User: The target is a FixH family protein from an Anaerolineales bacterium.

Target sequence: MKRIVFILLLLLVVGCRQSQQEETGGTADLTIELLAPLQPTMDGSSEMSVRVTDAAGAPVNDASLSIKGDMTHAGMMPVLADASGGEDGLYTFPFAWTMTGDWIVTVRATLPDDTWAEQQFDLTVK

Starting nanobody, numbered sequentially along the chain: QVQLVESGGGLVQAGGSLRLSCAASGNTFKNYAMGWYRQTPGSQRELVATISRFGGTFAGNTNYVDSVKGRFTISGDNAKNTVYLQMSSLKPEDTAVYYCNLQRTFADSFGGYDYWGQGTQVTVSS

Backbone model:
């Protein structure tokens, strides 16, 4: 009986080891700054501008940006965007502000080596 | 072009479970939102649950309307480009046509994704 219990525990350990690898957060040392808009409005089309620099303050142009705008309101789908091809660390891309109120915007910059950094911005859309 | 195919609807007794699937094809964006909506005759479609694909995976934030919290679970399979709605503890009030939606909201000058499946009927008998 004790040997059957140890076999069952071993099977659980085997299963757990395959599921224990979690992709941890970013390891890139990047600074992400929101340059515009600082006071977004619901006036039709909009653009967002973000600057990415490394730890030495040098511009980073080869990041892939992922952008998500959220409210905690259950009646809103999240708004998502992509950007690439920075110039002097600057990325400018379309982004739609679909509701007035308080938003959380998450920007993730992913480098070609798959390391990444994230920054959240709190914005009020009028 | 994006095509959404729902499956898994049917007739179930109150307290039962169903799993809806929505397979997406033809999408080239890494970041977008998917959701399940439901509609009864004579009413507007209502949002049920959302999931986002952010940083290229269906990892992260999910949202639910209050009436389904604790009973429904939305999830995604990145390899199959498919989202699921696991529905448990079903009530007669959950009877509706369920629609899968894929969207990415952005400025009109660049176009947009807003795609709907054809719907799948869920009927919960008392």
């Amino acid at each position: 009986m004790k040997r059957i219990v140890f076999i069952l525990l071993l099977l659980l350990v085997v299963g757990c080891r395959q599921s224990q690898q979690e992709e941890t957060g970013g390891t890139a040392d990047l600074t992400i700054e929101l340059l515009a808009p600082l006071q977004p409005t619901m006036d039709g089309s909009s653009e967002m501008s973000v600057r990415v620099t490394d730890a030495a303050g040098a511009p980073v142009n080869d990041a892939s940006l992922s952008i998500k705008g959220d409210m905690t309101h259950a009646g809103m789908m999240p708004v998502l965007a992509d950007a690439s091809g920075g110039e002097d660390g600057l990325y400018t891309f379309p982004f739609a502000w679909t509701m007035t109120g308080d938003w959380i915007v998450t920007v993730r910059a992913t480098l070609p080596d798959d390391t990444w950094a994230e920054q959240q911005f709190d914005l009020t859309v009028k | 072009q994006v095509q959404l195919v729902e499956s898994g609807g049917g007739l179930v007794q109150a307290g039962g479970s169903l799993r809806l699937s929505c397979a997406a094809s033809g999408n080239t964006f890494k970041n977008y939102a998917m959701g399940w909506y439901r509609q009864t005759p004579g009413s507007q479609r209502e949002l049920v649950a959302t999931i986002s694909r952010f940083g290229g995976t269906f990892a992260g934030n999910t949202n639910y309307v209050d009436s389904v919290k604790g009973r429904f679970t939305i999830s995604g399979d990145n390899a199959k480009n498919t989202v699921y709605l696991q529905m448990s503890s079903l009530k007669p009030e959950d009877t509706a046509v369920y629609y899968c939606n894929l969207q990415r909201t952005f400025a009109d000058s660049f176009g947009g994704y807003d795609y709907w499946g054809q719907g799948t009927q869920v009927t919960v008998s008392s």

Expert: All structures and binding effects discussed here are computed, not measured.

User: The first step is Y32M/G55R, in CDR1 and CDR2. What happens?

Expert: Predicted affinity falls sharply, and no reliable binding pose emerges. Tyr32 only grazed the target's Leu80, while Gly55 lay near its Ser66 and Arg108. A new arginine might crowd and repel Arg108, but either substitution could be responsible.

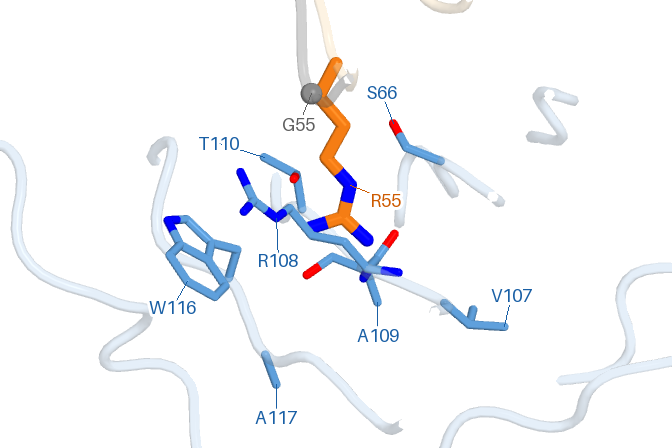
G55R laid onto the earlier pose near target Ser66 and Arg108, with the old side chain gray, the new one orange and target residues blue. Only one of the repeated predictions is pictured each time, with dashes for its possible hydrogen bonds; some don't hold up in repeat predictions, and the text doesn't count them.

User: What about M34Y, in CDR1?

Expert: It ranks about level with the start, which remains the working design. Tyrosine, like methionine, just brushes the target's Met77, so the ring adds little. The binder's Asn31 and Phe54 lose some packing.

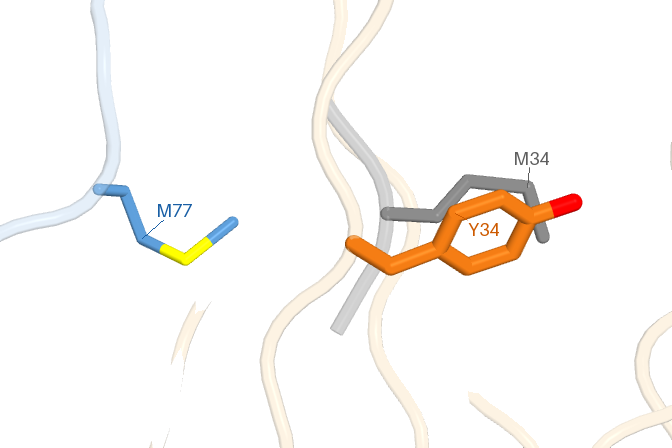
M34Y beside target Met77.

User: And S52A, in CDR2?

Expert: Predicted affinity rises, and this becomes the working design. Ser52 packed against the target's Leu80, whereas alanine only skims Lys68, Pro78 and Leu80. The gains appear elsewhere: the binder's Asn31, Leu47 and Phe106 now pack against target Ser66, Met77 and Pro94, respectively. Removing a hydroxyl from largely nonpolar surroundings may let the surfaces settle together.

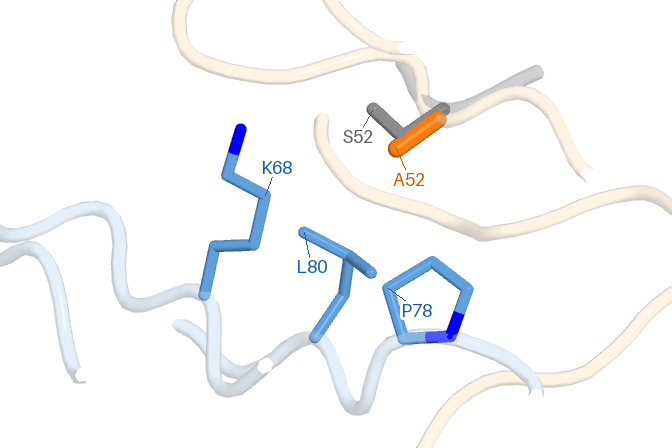
S52A with target Lys68, Pro78 and Leu80.

User: How does N31D, in CDR1, compare?

Expert: Predicted affinity is essentially unchanged, so Asn31 stays. Asparagine hydrogen-bonded to the target's Ser66 and Asp82 and packed against both and Leu80. Aspartate keeps only the Ser66 bond, as might be expected of an acid facing Asp82. The binder's Thr105 also loses its hydrogen bonds to target Leu80, while its Arg104 gains packing there. The contacts don't explain why these losses cost so little.

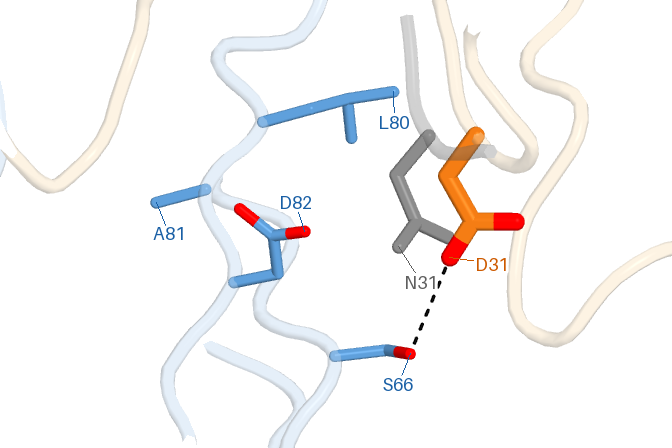
N31D with target Ser66, Leu80 and Asp82.

User: What does F54Y/F106Y do, in CDR2 and CDR3?

Expert: It ranks far lower. Phe54 lay across the target's Ser66, Ile67, Lys68, Leu80, Thr106 and Arg108. Tyrosine gains a hydrogen bond to Glu118 but stops packing against Leu80 and Arg108. The binder's Tyr106 largely loses the contact phenylalanine made with target Pro94, and its Asn31 loosens too. The new bond apparently cannot offset the lost fit, though the two hydroxyls can't be judged separately.

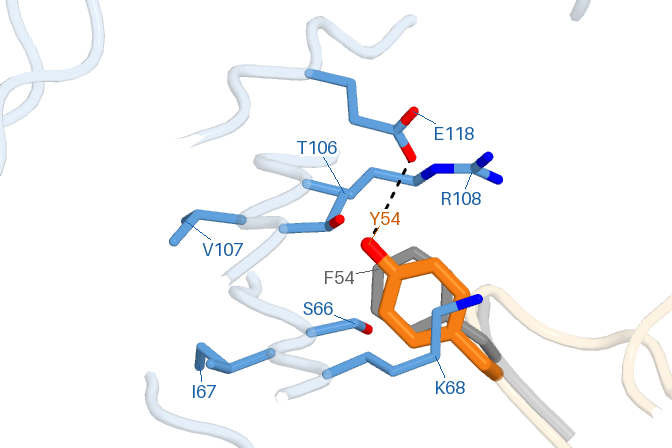
F54Y with target Ser66, Ile67, Lys68, Thr106, Arg108 and Glu118.

User: Next comes M34V/T105P, in CDR1 and CDR3.

Expert: This pair ranks higher, and both substitutions join the working design. Val34 remains marginal to the target's Met77. Thr105 packed against target Val79 and Ala96 and hydrogen-bonded to the Leu80 backbone. Proline, which has no hydrogen to donate, instead packs along Leu80, Ala81 and Asp82, and the binder's Phe106 takes over the backbone pairing with Leu80. The Gly55 backbone also bonds to target Arg108, though Asn31 loses packing. Proline may brace CDR3 against this target strand, but valine could share the credit.

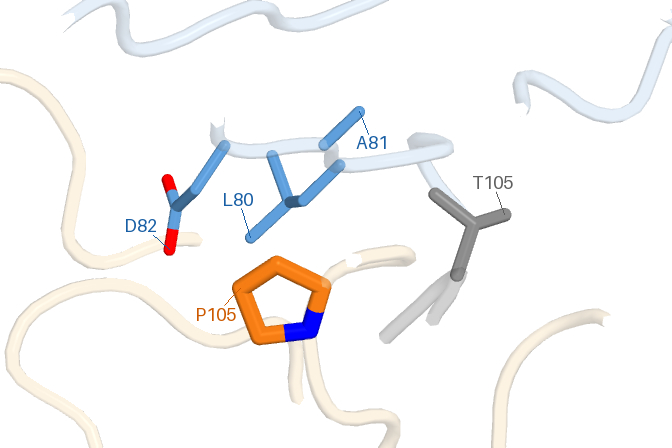
T105P, with the old binder laid onto the new pose, beside target Leu80, Ala81 and Asp82.

User: What about F54L/P105G?

Expert: Predicted affinity drops steeply. Leu54 keeps the target's Ser66 and Lys68 but lets go of Ile67 and Thr106, and its backbone bonds to Arg108 in place of Gly55's. Gly105 retains only a faint touch on target Leu80. Despite new packing from the binder's Asn31 and Asn61, both substituted positions cover less surface, and glycine probably loosens the loop.

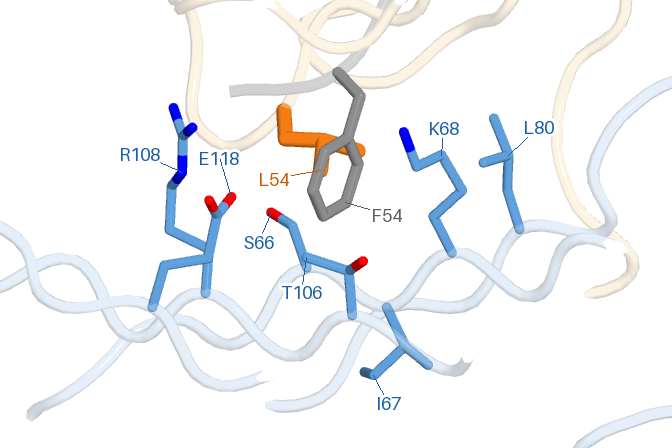
F54L with target Ser66, Ile67, Lys68, Thr106 and Arg108.

User: And Y32H/G55L?

Expert: The variant ranks much lower and has no dependable pose. Tyr32 had little contact with the target's Leu80, while Gly55 made the backbone bond to Arg108. Leucine is uncharged, so repulsion cannot explain both replacements of Gly55. The loop may need glycine's small size or backbone freedom, although Tyr32 changes both times and could itself support CDR1.

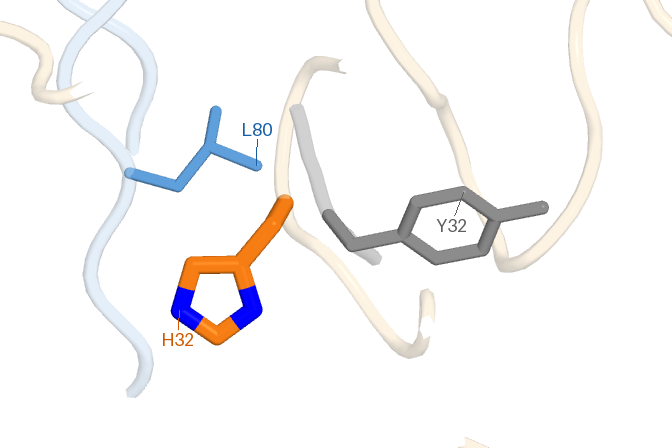
Y32H laid onto the earlier pose near target Leu80.

User: How does F54L/G55E fare?

Expert: Predicted affinity falls a long way, with no trustworthy pose. The pair removes the ring lying on the target's Ser66, Ile67, Lys68 and Thr106, along with the glycine bonded to Arg108. Glutamate could in principle attract that arginine, yet positive, neutral and negative replacements for Gly55 have all ranked far lower. That suggests a shape requirement, though each came with another substitution.

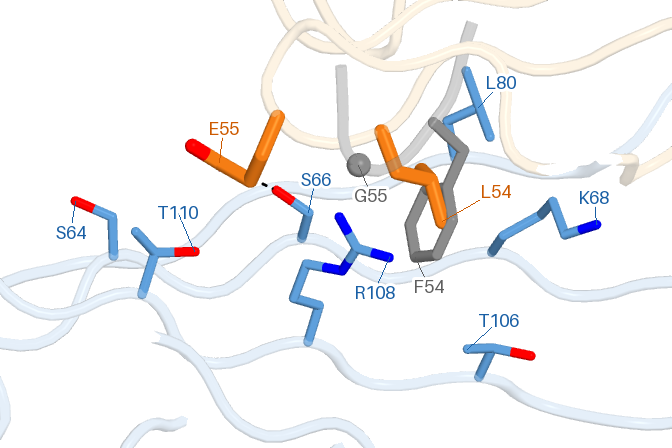
F54L/G55E with target Ser66, Lys68, Thr106 and Arg108.

User: What does G35D, in CDR1, do alone?

Expert: It ranks far below the working design, and the complex can't be modelled with confidence. Gly35 lay just within reach of the target's Met77. Aspartate probably forces bulk and charge into the space beside that hydrophobic side chain, so even a residue with little contact can matter.

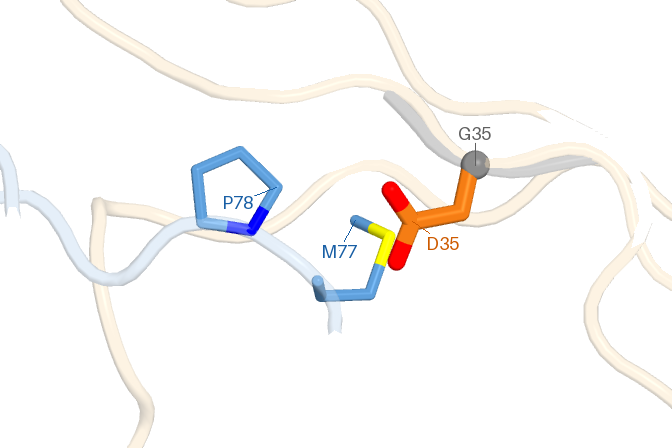
G35D laid onto the earlier pose near target Met77 and Pro78.

User: What happens with F54W/R104G, in CDR2 and CDR3?

Expert: Predicted affinity rises, and both are carried forward. Trp54 keeps phenylalanine's packing on the target's Ser66, Ile67, Lys68 and Thr106, extends to Arg108 and Glu118, and hydrogen-bonds to the Ile67 backbone. A broad indole with an NH donor suits this sheet surface, where long charged side chains offer nonpolar stems to lie against. Arg104 only grazed target Leu80, and glycine makes no lasting contact. The contacts point to tryptophan, but a freer CDR3 may also help.

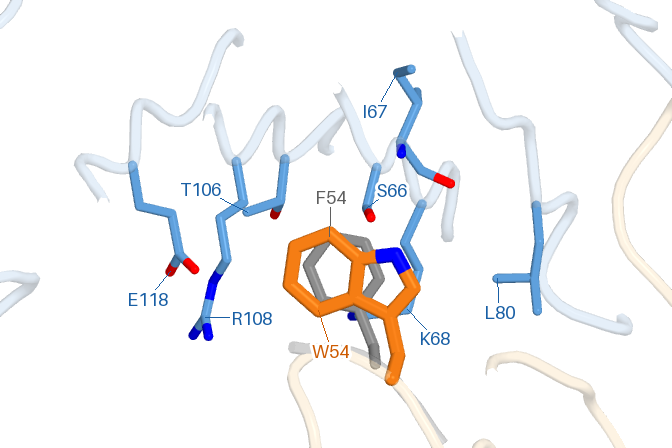
F54W with target Ser66, Ile67, Lys68, Thr106, Arg108 and Glu118.

User: And N31Y?

Expert: Here predicted affinity falls heavily. Asn31's hydrogen bond to the target's Ser66 disappears, and tyrosine merely brushes Ser66, Leu80 and Asp82. The binder's Trp54 also loses its bond to target Ile67, and its Leu47 leaves Gly75. Since aspartate kept the Ser66 bond and was tolerated, this position seems to need a short polar side chain.

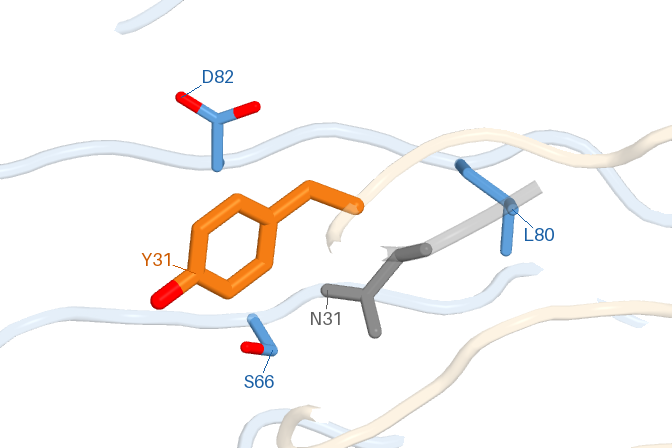
N31Y with target Ser66, Leu80 and Asp82.

User: What about G35D/A52N?

Expert: It ranks much lower, and no convincing pose is found. Gly35 sat near the target's Met77, and Ala52 near its Lys68 and Pro78. G35D already had this effect alone, so little can be inferred about asparagine.

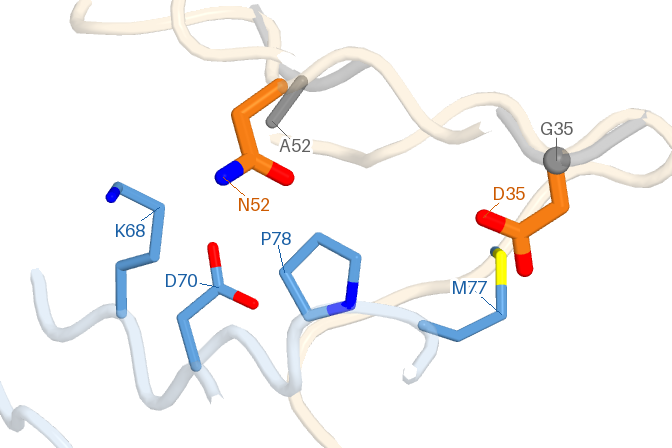
G35D/A52N laid onto the earlier pose with target Lys68, Asp70, Met77 and Pro78.

User: How does V34W/A52E compare?

Expert: Predicted affinity falls. Trp34, like valine, hardly reaches the target's Met77. Where alanine made only light contact, Glu52 forms a salt bridge with target Lys68 and packs against Pro78, but it also approaches the like-charged Asp70. The binder's Trp54 trades its Ile67 bond and its packing on Arg108 and Glu118 for Leu80 packing and a bond to Glu118. Repulsion and a shifted indole may outweigh the salt bridge, though Trp34 could contribute.

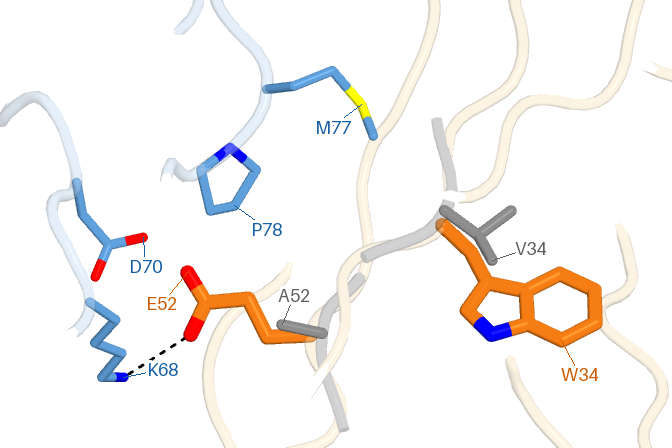
V34W/A52E with target Lys68, Asp70, Met77 and Pro78.

User: And Q103I/F106Y, both in CDR3?

Expert: The ranking drops sharply, and the pose becomes uncertain. Gln103 packed against the target's Met77, while Phe106 paired with the Leu80 backbone and rested on Pro94, Phe95 and Ala96. Both variants carrying Tyr106 rank far lower, hinting that this nonpolar patch disfavors a hydroxyl, but neither isolates it. Branched isoleucine might also fit poorly.

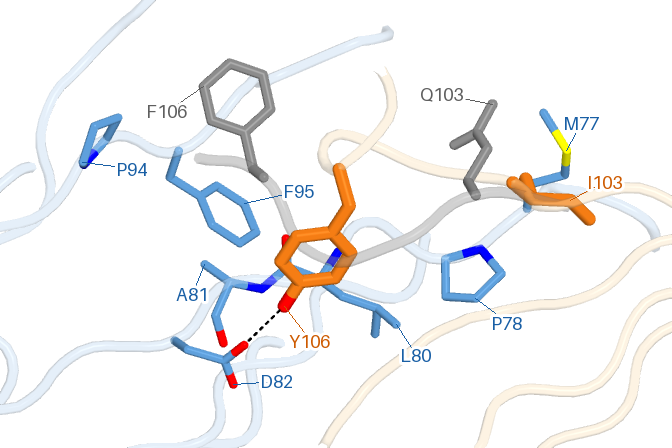
Q103I/F106Y with target Met77, Leu80, Pro94 and Phe95.

User: What does W54F/Q103W do?

Expert: It ranks far lower, without a credible pose. Phenylalanine gives up the indole that bonded to the target's Ile67 and reached Arg108 and Glu118. Yet earlier designs docked with Phe54, so suspicion falls on Trp103, which may be too bulky for glutamine's place against target Met77.

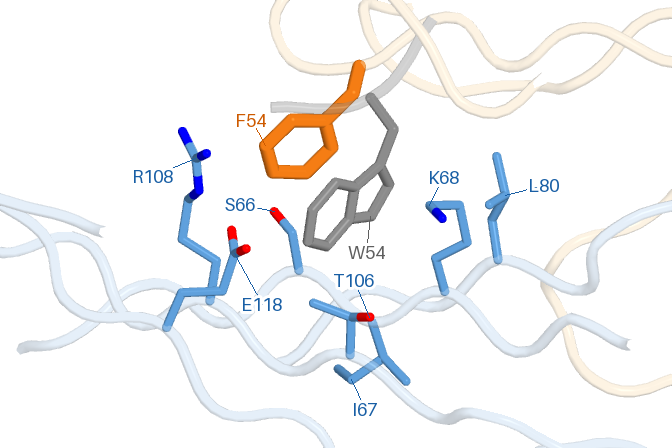
W54F laid onto the earlier pose with target Ile67, Lys68, Arg108 and Glu118.

User: Which design is best overall, and what does this target want?

Expert: The best carries M34V/S52A/F54W/R104G/T105P. It ranks far above the start, with a confidently predicted interface.

Final sequence: QVQLVESGGGLVQAGGSLRLSCAASGNTFKNYAVGWYRQTPGSQRELVATIARWGGTFAGNTNYVDSVKGRFTISGDNAKNTVYLQMSSLKPEDTAVYYCNLQGPFADSFGGYDYWGQGTQVTVSS

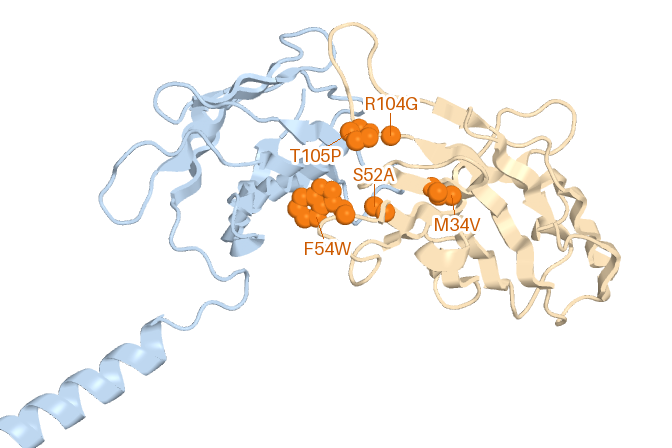
The whole final complex, with the target pale blue, the binder pale orange and side chains that differ from the start as orange spheres.

The predictions favor a broad aromatic at binder position 54, with tryptophan in the best design, covering the target sheet around Ile67, Lys68 and Arg108. Around it they favor glycine at 55, alanine at 52 and a short polar residue at 31 that bonds to target Ser66. Framework Asn61 adds a hydrogen bond to target Lys68.

In CDR3, they favor Pro105 along the target's Leu80 to Asp82, and Phe106 pairing with that strand while covering Pro94 to Ala96. Position 104 needs no side chain. The target loop from Gly75 to Pro78 is held by the binder's Ala33, Tyr37, Leu47, Thr50 and Gln103, with Gly35 apparently leaving room.

The clearest things to avoid are aspartate at binder position 35 and tyrosine at 31. Paired substitutions also argue, less directly, against replacing Tyr32, Gly55, Gln103, Pro105 or Phe106, shrinking 54 to leucine, or putting glutamate at 52. A new hydrogen bond or salt bridge does not ensure higher predicted affinity when the surrounding fit suffers.